# Reading an antibody interface with a ParB-like protein, swap by swap

Our target is a ParB-like nuclease family protein from Pseudomonadota: MNLRPQYHLRPSPQGLLAWDVRKLIALAAQQQVQPRWIALSEIAELDQRYWFSEPGDEPTPRAIAEHLKLVEAADTAYPILLDAEGRLMDGMHRAVKRLAQGHTDIWALQLHSTPAPDFVDADPENLPYDD

Our starting binder is an antibody Fv, with a heavy chain (HC) and a light chain (LC): VH: QVQLVQSGAEVKKPGASVKVSCKAFGYTFNFYIIHWVRQAPGQGLEWVGWIYFDLGITNYAQKFQGRVTMTRDTSISTAYMELSRLRSDDTAVYYCARSEEDSAGLSIWGQGTMVTVSS VL: DIQMTQSPSSVSASVGDRVTIACRASESVRNDLNWYQQRPGKAPQLLIYAASRLHSGVPSRFSGSGSGTDFTLTINSLQPEDFATYYCQQDRTNLRTFGGGTKLEIK

Backbone model:
């Protein structure tokens, strides 16, 4: 099971929306977005059920340990990615790492405009993955 | 196979500049930070800086601030390091290396480029 | 800047020995510590990241331990191909500081 997804997923009335994170990074480069430090307190998703938000998802000690491995290995030199409204699109493990380290800020890129999702009514099992 | 291939050896005089290239082969995306690390003859490894390839964002070791410039050309998957006002103690093998966002170690290294600074 | 100190600077050992190499940071780097192997005339190769995580393809005789300021690389049952120089490196800050290296030589 891939705990660090290539896709950002959001629920919607039209089904699950999916964005390819690699396309979002390319868009940030095209838009010449400048990274900036933001406060971790501004990332609402840190206070929500993010990793265990779907039916059947359970935060068992084993599942938490798998996320902890990714948190510990994360390289916070890579900025997190925010949509135009400041919602997190990529980098939750980096955000959790900064928080656990006792920092109050994180390196972030915020898109000037949120692009249309790459997929609507997505089935995560059927999304194309690089590899 | 993922590989980083660097430009050939350079001989320079003090006060000159050198530009070393690092070309990526075998991967489909340029979404990585490329580090530059040098090693003087018989000495240890010294970090010079990094560039986030696709974004162009850079970070340099304080020792090299003002003398190093890291750039890239995304159309040919190539990163560059330019070091100016060369001194004899800049003589070293210069490596490029890649880190990944989910495993921060430098997992892929170029073959190294020898830069010799002599009068 | 975080300074990384390795000890010993060199060690002589025989095939089959257990070897331990130490790395000390001047301030806490938590688990943000990597280990590299460099054979003569070759580029370094990643062995261990996040203090204790074995990089893909690295033999299980290598292990890393420690957190904060004190870290250890252990090689169990030393093999002929393990004679090389070993470097630690912190990546907690944007400054990626290497230790001075430990040269492992055959006895």
């Amino acid at each position: 099971m891939n705990l660090r997804p290539q896709y950002h997923l959001r629920p919607s009335p039209q089904g699950l929306l999916a964005w390819d994170v690699r396309k979002l990074i390319a868009l940030a480069a095209q838009q010449q977005v400048q990274p900036r430090w933001i406060a971790l307190s501004e990332i609402a998703e840190l206070d929500q059920r993010y990793w265990f938000s779907e039916p059947g998802d359970e935060p068992t000690p084993r599942a938490i340990a798998e996320h902890l491995k990714l948190v510990e290995a994360a390289d916070t030199a890579y900025p997190i990615l925010l949509d135009a409204e400041g919602r997190l699109m990529d980098g939750m493990h980096r955000a959790v790492k900064r928080l656990a380290q006792g920092h109050t800020d994180i390196w972030a890129l915020q898109l000037h405009s949120t692009p249309a999702p790459d997929f609507v009514d997505a089935d995560p099992e059927n999304l194309p993955y690089d590899d | 196979q993922v590989q980083l291939v660097q430009s050939g050896a350079e001989v320079k005089k003090p006060g000159a500049s050198v530009k070393v290239s690092c070309k990526a082969f075998g991967y489909t995306f340029n979404f990585y930070i490329i580090h530059w690390v040098r090693q003087a003859p018989g000495q240890g490894l010294e970090w010079v800086g990094w560039i986030y390839f696709d974004l162009g964002i850079t970070n340099y070791a304080q020792k090299f601030q003002g003398r190093v410039t890291m750039t890239r050309d995304t159309s040919i998957s190539t990163a560059y390091m330019e070091l100016s006002r060369l001194r004899s103690d800049d003589t070293a093998v210069y490596y490029c290396a890649r880190s990944e966002e989910d495993s921060a170690g430098l997992s892929i290294w170029g073959q190294g480029t020898m830069v010799t600074v002599s009068s | 800047d975080i300074q990384m100190t390795q000890s010993p600077s060199s060690v002589s050992a025989s095939v089959g020995d257990r070897v331990t190499i130490a790395c000390r940071a001047s301030e806490s780097v938590r688990n943000d510590l990597n280990w590299y192997q460099q054979r003569p005339g070759k580029a370094p190769q990643l062995l261990i990241y996040a203090a204790s995580r074995l990089h893909s393809g690295v033999p299980s005789r290598f292990s890393g331990s420690g957190s904060g300021t004190d870290f250890t690389l252990t090689i169990n049952s030393l093999q002929p191909e393990d004679f090389a120089t070993y470097y630690c490196q912190q990546d907690r800050t944007n400054l990626r500081t290497f230790g001075g290296g430990t040269k492992l030589e055959i006895k």

Let's look at the site. Numbering is sequential along each chain, and residues without HC or LC belong to the target. The heavy chain covers a target loop carrying Ala77, Tyr78 and Pro79, and reaches Arg4 and the helical residues Arg22 and Ile25. The light chain forms salt bridges with Glu72, Asp75 and Lys97, and rests against Gln101.

Every structure and outcome here is inferred from computer prediction, and nothing is measured. We compare each mutant with the current lead, initially the starting design.

## 1. HC Phe29 to His

We begin in CDR-H1, where HC Phe29 lies against Arg22. Given a swap to His, the model expects diminished binding, so we keep the starting design.

The histidine still touches Arg22 and adds a hydrogen bond to it, while LC Arg92 loses contact with Gln101. Perhaps the new bond does not repay the loss of a larger nonpolar surface.

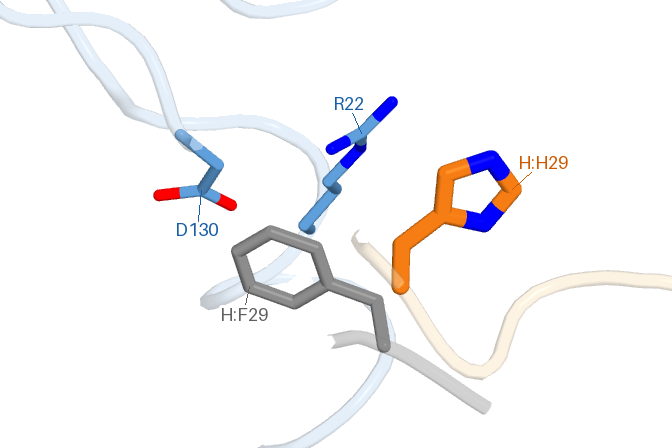
HC Phe29 to His is shown near Arg22 and Asp130, with the old side chain gray, the new one orange and target residues blue. In every panel, a dashed line is a polar contact in that particular model; some don't hold up in repeat predictions, and the text doesn't count them.

## 2. HC Phe29 to Pro and HC Asp102 to Asn

This mutant replaces both the ring beside Arg22 and a CDR-H3 aspartate that touches Arg4. After these swaps, the binder is predicted to hold the target more loosely than the current lead does.

No reliable pose emerges. Proline may distort CDR-H1, but this pair cannot tell us which swap is responsible.

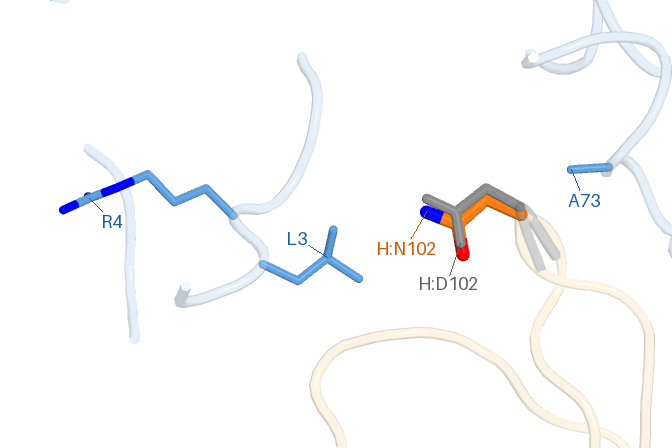
HC Asp102 to Asn is shown with Leu3, Arg4 and Ala73.

## 3. HC Phe29 to Lys

Now we change HC Phe29 to Lys, putting a positive charge where the ring meets Arg22. The predicted outcome for binding is essentially no change, and the current lead stays.

The lysine finds no lasting partner, and the pose shifts. HC Glu101 and HC Asp102 let go of Arg4, while LC Ala50 meets Glu72. The ring's contact appears dispensable, at least when the binder can settle differently.

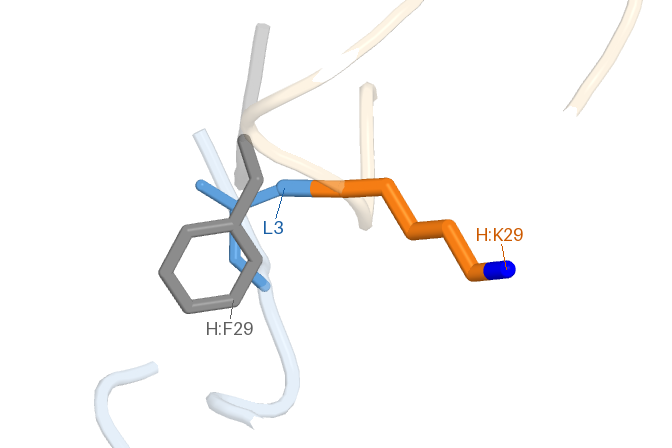
HC Phe29 to Lys is shown near Leu3, with the old binder laid onto the new pose.

## 4. HC Asp102 to Leu

HC Asp102 offers Arg4 a short, acidic neighbor. If we swap it to Leu, the binder is predicted to bind far worse.

The model cannot place this mutant with confidence. A bulky, oily side chain plausibly suits this polar stretch poorly, where neighboring CDR-H3 residues hydrogen-bond to the target's backbone.

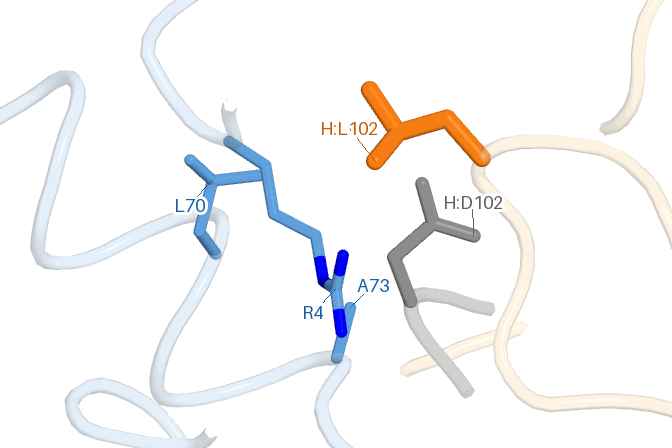
HC Asp102 to Leu is laid onto the earlier pose, beside Arg4, Leu70 and Ala73.

## 5. HC Phe29 to Ser

Here the ring against Arg22 gives way to a small hydroxyl side chain. In the prediction, HC Phe29 to Ser seems to hurt badly.

We have no dependable pose to inspect. Since lysine is tolerated and histidine costs less than serine, side-chain size may matter here, possibly to support the binder's own loop.

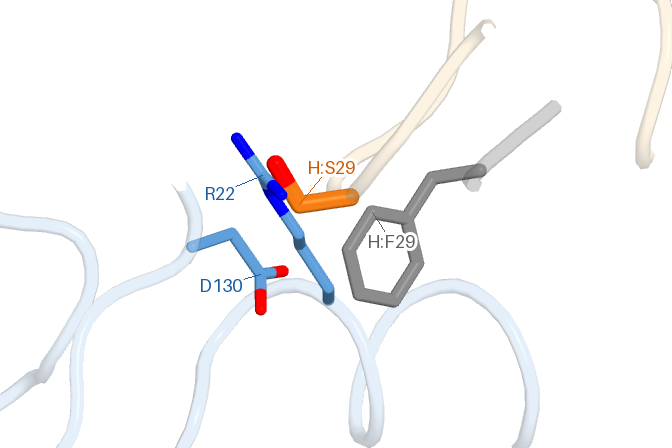
HC Phe29 to Ser is laid onto the earlier pose, near Arg22 and Asp130.

## 6. HC Ser99 to Ile and LC Asp32 to Gln

HC Ser99 makes a backbone hydrogen bond with Tyr78, while LC Asp32 forms a salt bridge with Lys97 and a hydrogen bond with Gln101. Given both swaps, the model expects greatly diminished binding.

The binder's placement becomes uncertain. Isoleucine might crowd the base of CDR-H3, and glutamine removes a charge, but we cannot separate their effects.

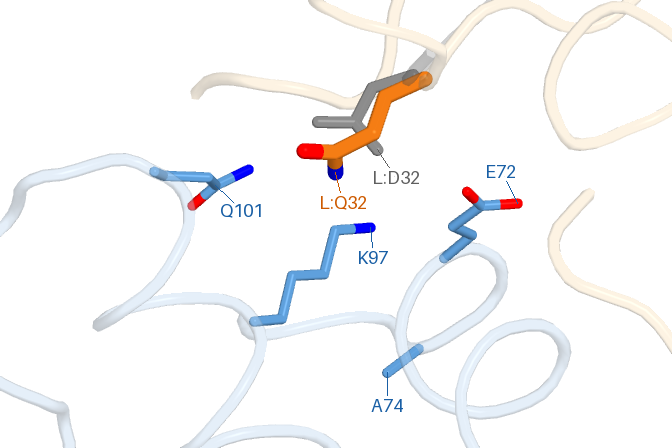
LC Asp32 to Gln is laid onto the earlier pose, among Glu72, Ala74, Lys97 and Gln101.

## 7. HC Ile33 to Thr

HC Ile33 nestles against Ala77 and Tyr78, with a backbone hydrogen bond to the latter. After a swap to Thr, the binder is predicted to hold on far more loosely than the current lead does.

No trustworthy pose results. Threonine keeps isoleucine's branching but is smaller and polar, which suggests that this patch needs hydrophobic bulk.

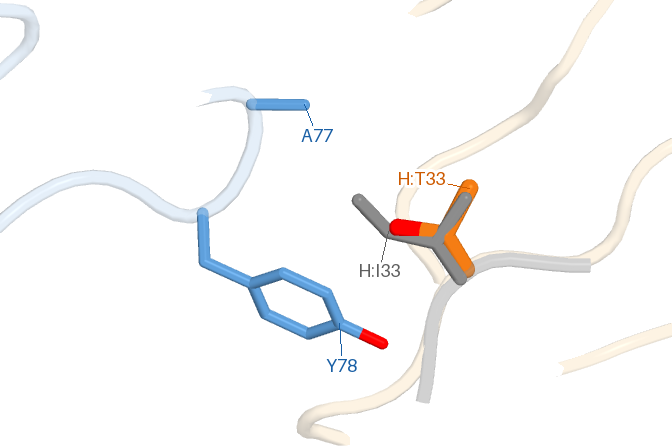
HC Ile33 to Thr is laid onto the earlier pose, beside Ala77 and Tyr78.

## 8. HC Ile33 to Pro

At that same contact with Ala77 and Tyr78, we change HC Ile33 to Pro. The computed outcome for binding is a steep decline.

Again the pose is unresolved. Proline is nonpolar, but it has less reach, constrains the backbone and lacks an amide hydrogen, so both packing and hydrogen bonding could suffer.

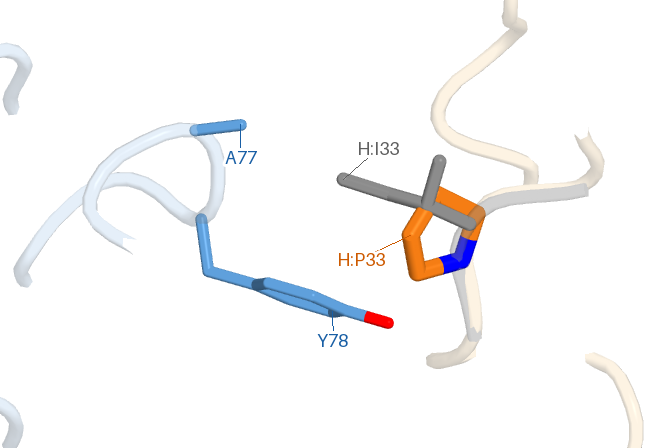
HC Ile33 to Pro is laid onto the earlier pose, next to Ala77 and Tyr78.

## 9. LC Asp32 to Thr and LC Arg92 to Lys

LC Asp32 bonds with Lys97 and Gln101, and LC Arg92 leans on Gln101. If we make both swaps, the binder is expected to bind about equally well, so we carry neither forward.

The threonine only grazes its partners, and the lysine makes no consistent contact. Meanwhile, HC Phe31 gains a backbone hydrogen bond with Arg4, HC Ser99 loses its bond with Tyr78, and HC Asp102 takes over from HC Glu101 at Asp75 and Tyr78. This rearrangement may offset the missing salt bridge.

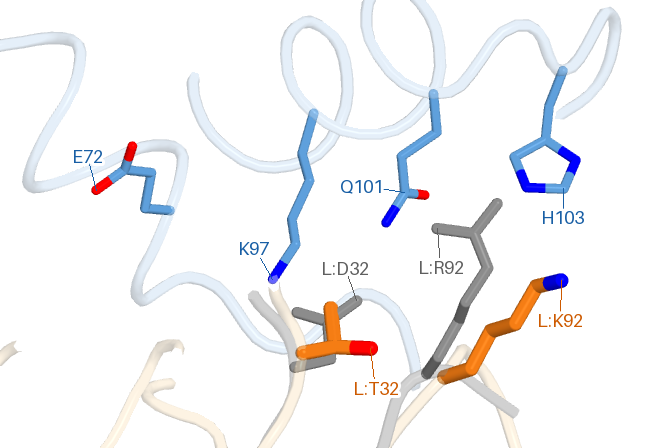
LC Asp32 to Thr and LC Arg92 to Lys are shown with Glu72, Lys97, Gln101 and His103.

## 10. LC Arg30 to Asn

In CDR-L1, LC Arg30 rests against Gln101. The swap to Asn seems to help predicted binding, and this mutant becomes the current lead.

Asparagine keeps that contact, while LC Arg92 loses its own with Gln101, so the contacts do not explain the gain. One possibility is that a neutral side chain sits more comfortably than a positive one in the neighborhood of Lys97.

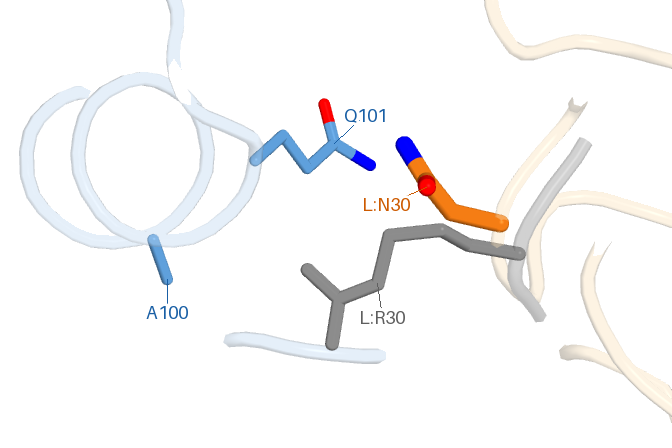
LC Arg30 to Asn is shown beside Ala100 and Gln101.

## 11. HC Asp102 to Asn

In the current lead, HC Asp102 only brushes Leu3 and Ala73. The binder with Asn here roughly matches the current lead in the prediction, and we keep the aspartate.

The asparagine lies against Tyr78 and makes a backbone-to-backbone hydrogen bond with Asp75, while LC Arg53 loses its bond to the Lys69 backbone. The negative charge appears unnecessary. That casts suspicion on the proline in mutant 2, although the background differs.

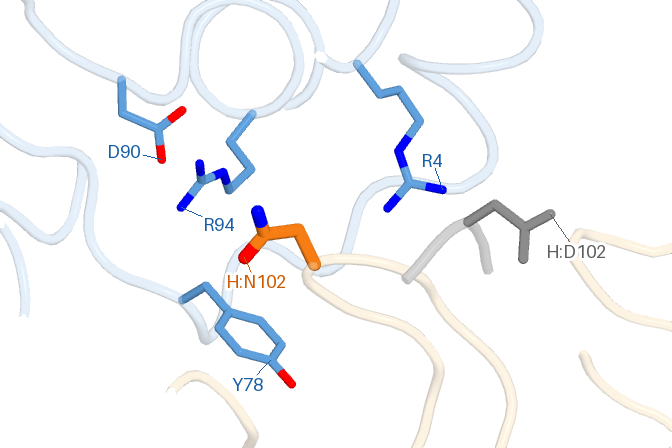
HC Asp102 to Asn is shown with Arg4, Tyr78, Asp90 and Arg94, with the old binder laid onto the new pose.

## 12. HC Phe31 to Asp and LC Asn94 to Thr

HC Phe31 covers Arg22 and Ile25 and makes a backbone hydrogen bond with Arg4, while LC Asn94 touches Ala77. Given both swaps, the model expects sharply diminished binding.

The pose moves. The aspartate forms a salt bridge with Arg4, the threonine meets Trp37, and LC Arg53 loses its bond to Lys69. Giving up the nonpolar packing at Arg22 and Ile25 is a likely cost, though neither swap is tested alone.

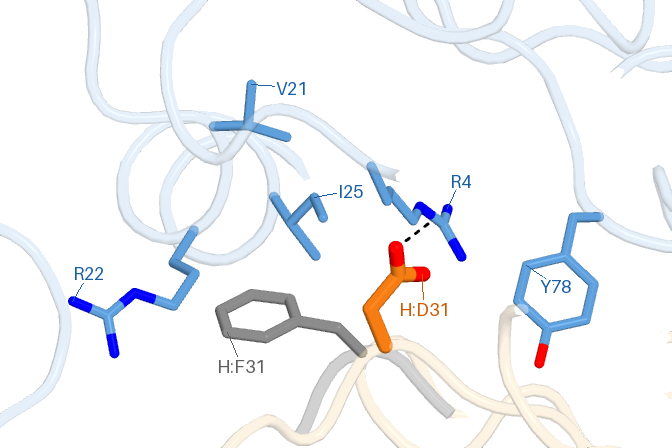
HC Phe31 to Asp is shown among Arg4, Val21, Arg22, Ile25 and Tyr78.

## 13. LC Asp32 to Ile and LC Arg96 to Trp

LC Asp32 pairs with Lys97 and bonds to Gln101, while LC Arg96 pairs with Asp75. After both swaps, the binder is predicted to hold on much more loosely than the current lead does.

Both charged side chains become hydrophobic, and the model finds no convincing pose. Mutant 9 tolerates losing the Lys97 bridge, so we might suspect the Asp75 bridge or tryptophan's bulk, but isoleucine could also contribute.

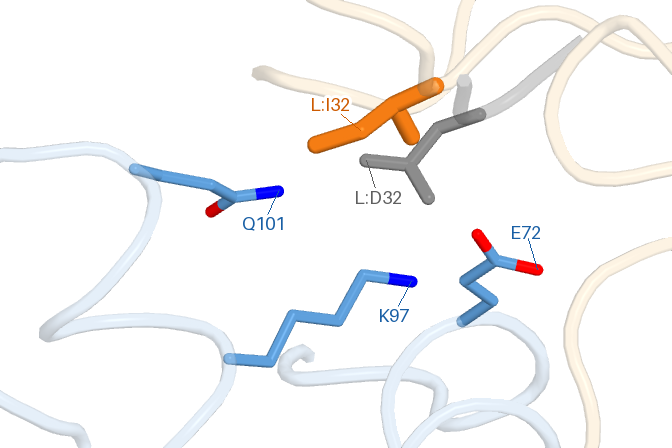
LC Asp32 to Ile is shown with Glu72, Lys97 and Gln101.

## 14. LC Arg92 to Tyr and LC Asn94 to Leu

We make two changes in CDR-L3, where LC Arg92 now hydrogen-bonds to His103 and LC Asn94 touches Ala77. The predicted outcome for binding is an improvement, and both swaps join LC Asn30 in the current lead.

Tyrosine keeps the hydrogen bond and lies against Gln101 and His103. Leucine spans Ala77 and Trp37, and elsewhere HC Asp102 gains a salt bridge with Arg4. Broader packing against the target's rings probably helps, though the credit belongs to the pair.

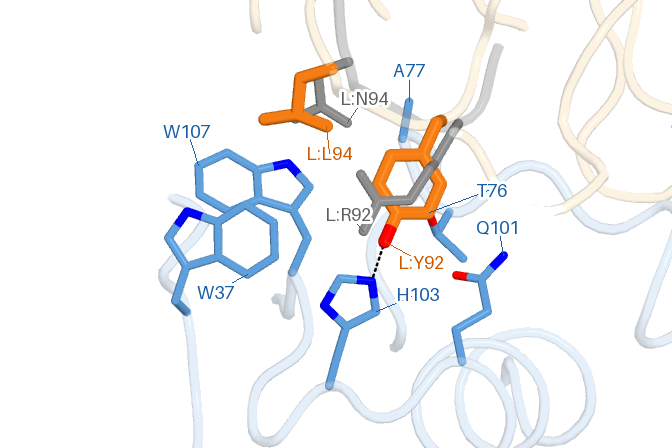
LC Arg92 to Tyr and LC Asn94 to Leu are shown with Trp37, Ala77, Gln101, His103 and Trp107.

## 15. HC Asp102 to Gly

HC Asp102 now touches Arg4 and pairs with its charge. If we swap it to Gly, the binder is predicted to bind better, and this mutant becomes the current lead.

Glycine takes over the backbone hydrogen bond with Asp75 from HC Glu101, and both HC Ser99 and HC Glu101 release Tyr78. Arg4 gains hydrogen bonds with HC Phe31 and HC Tyr52, and HC Asp54 meets Ile25.

Remember that asparagine makes the same Asp75 bond with no gain, and leucine fares very poorly. Glycine's small size and backbone freedom may therefore be what lets the loop settle.

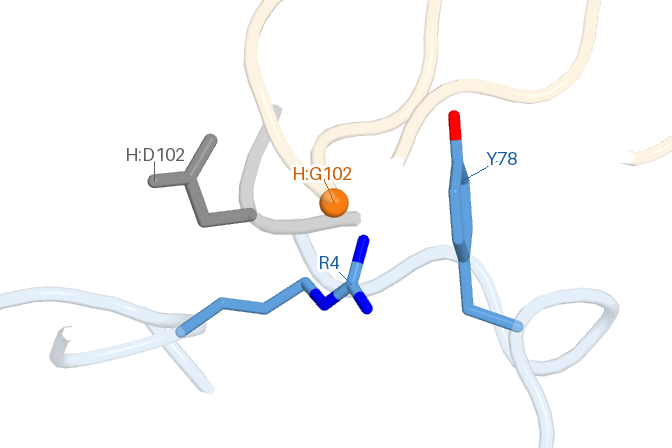
HC Asp102 to Gly is shown with Arg4 and Tyr78.

## 16. HC Phe31 to Ile

HC Phe31 sits against Arg22 and Ile25, with a backbone hydrogen bond to Arg4. The swap to Ile seems to do next to nothing for predicted binding, so phenylalanine stays.

Isoleucine preserves all these contacts, suggesting that hydrophobic bulk is enough here, even without an aromatic ring.

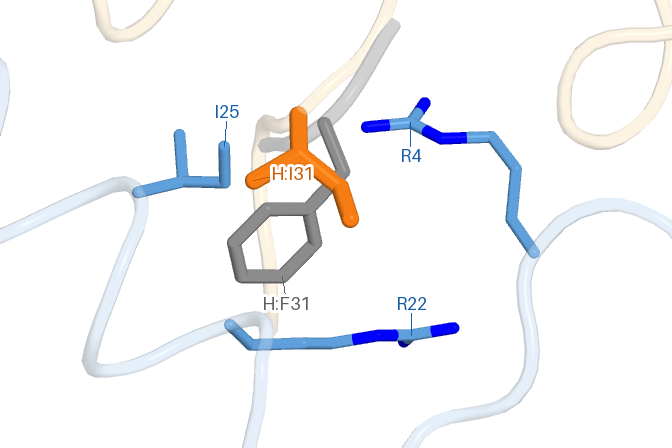
HC Phe31 to Ile is shown with Arg4, Arg22 and Ile25.

## 17. LC Asn30 to Gln

LC Asn30 touches Gln101, and this swap lengthens it by one carbon. The binder with Gln here about matches the current lead in modelled binding, so asparagine stays.

Glutamine keeps the contact and adds a hydrogen bond to the Gln101 backbone, while LC Arg53 loses its bond to Lys69. Either neutral amide seems to suit this position.

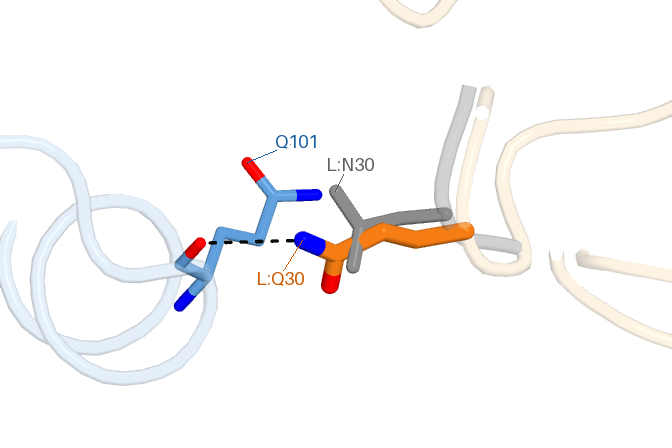
LC Asn30 to Gln is shown beside Gln101.

## What this target wants

The best design overall is mutant 15: VH: QVQLVQSGAEVKKPGASVKVSCKAFGYTFNFYIIHWVRQAPGQGLEWVGWIYFDLGITNYAQKFQGRVTMTRDTSISTAYMELSRLRSDDTAVYYCARSEEGSAGLSIWGQGTMVTVSS VL: DIQMTQSPSSVSASVGDRVTIACRASESVNNDLNWYQQRPGKAPQLLIYAASRLHSGVPSRFSGSGSGTDFTLTINSLQPEDFATYYCQQDYTLLRTFGGGTKLEIK

It carries HC Asp102 to Gly, LC Arg30 to Asn, LC Arg92 to Tyr and LC Asn94 to Leu. Its predicted binding is far better than the starting design's, and its interface is modelled with confidence.

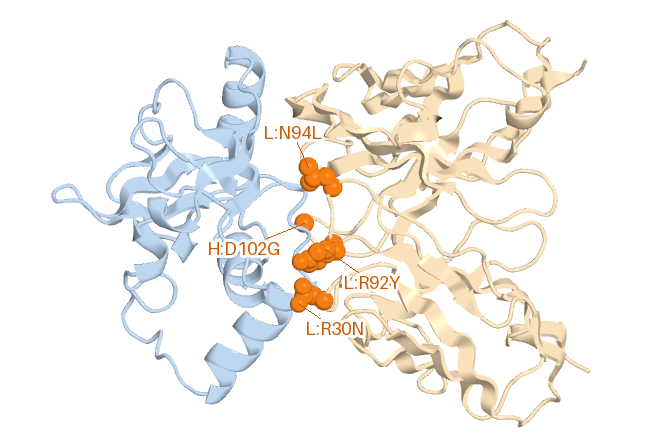
The whole final complex is shown with the target pale blue, the binder pale orange and the side chains that differ from the start as orange spheres.

The predictions favor a hydrophobic center, with HC Ile33 against Ala77 and Tyr78, and Phe or Ile at HC position 31 against Arg22 and Ile25. HC Tyr52 and HC Leu55 extend that packing, though we never vary them. In CDR-H3, where backbone meets backbone at Ala73 and Asp75, glycine is the favored choice at HC position 102.

On the light chain, the predictions favor a neutral amide at LC position 30, along with the pair of LC Tyr92, against Gln101 and His103, and LC Leu94, against Trp37, Ala77 and Trp107. LC Asp32, LC Arg53 and LC Arg96 supply complementary charges for Lys97, Glu72 and Asp75, respectively.

The predictions argue against Thr or Pro at HC position 33, Leu at HC position 102, and Ser or His at HC position 29, even though HC Phe29 is outside the final interface. With less certainty, because the swaps come in pairs, they also disfavor an acid at HC position 31, extra bulk at HC position 99, and hydrophobic replacements for LC Asp32 and LC Arg96 together.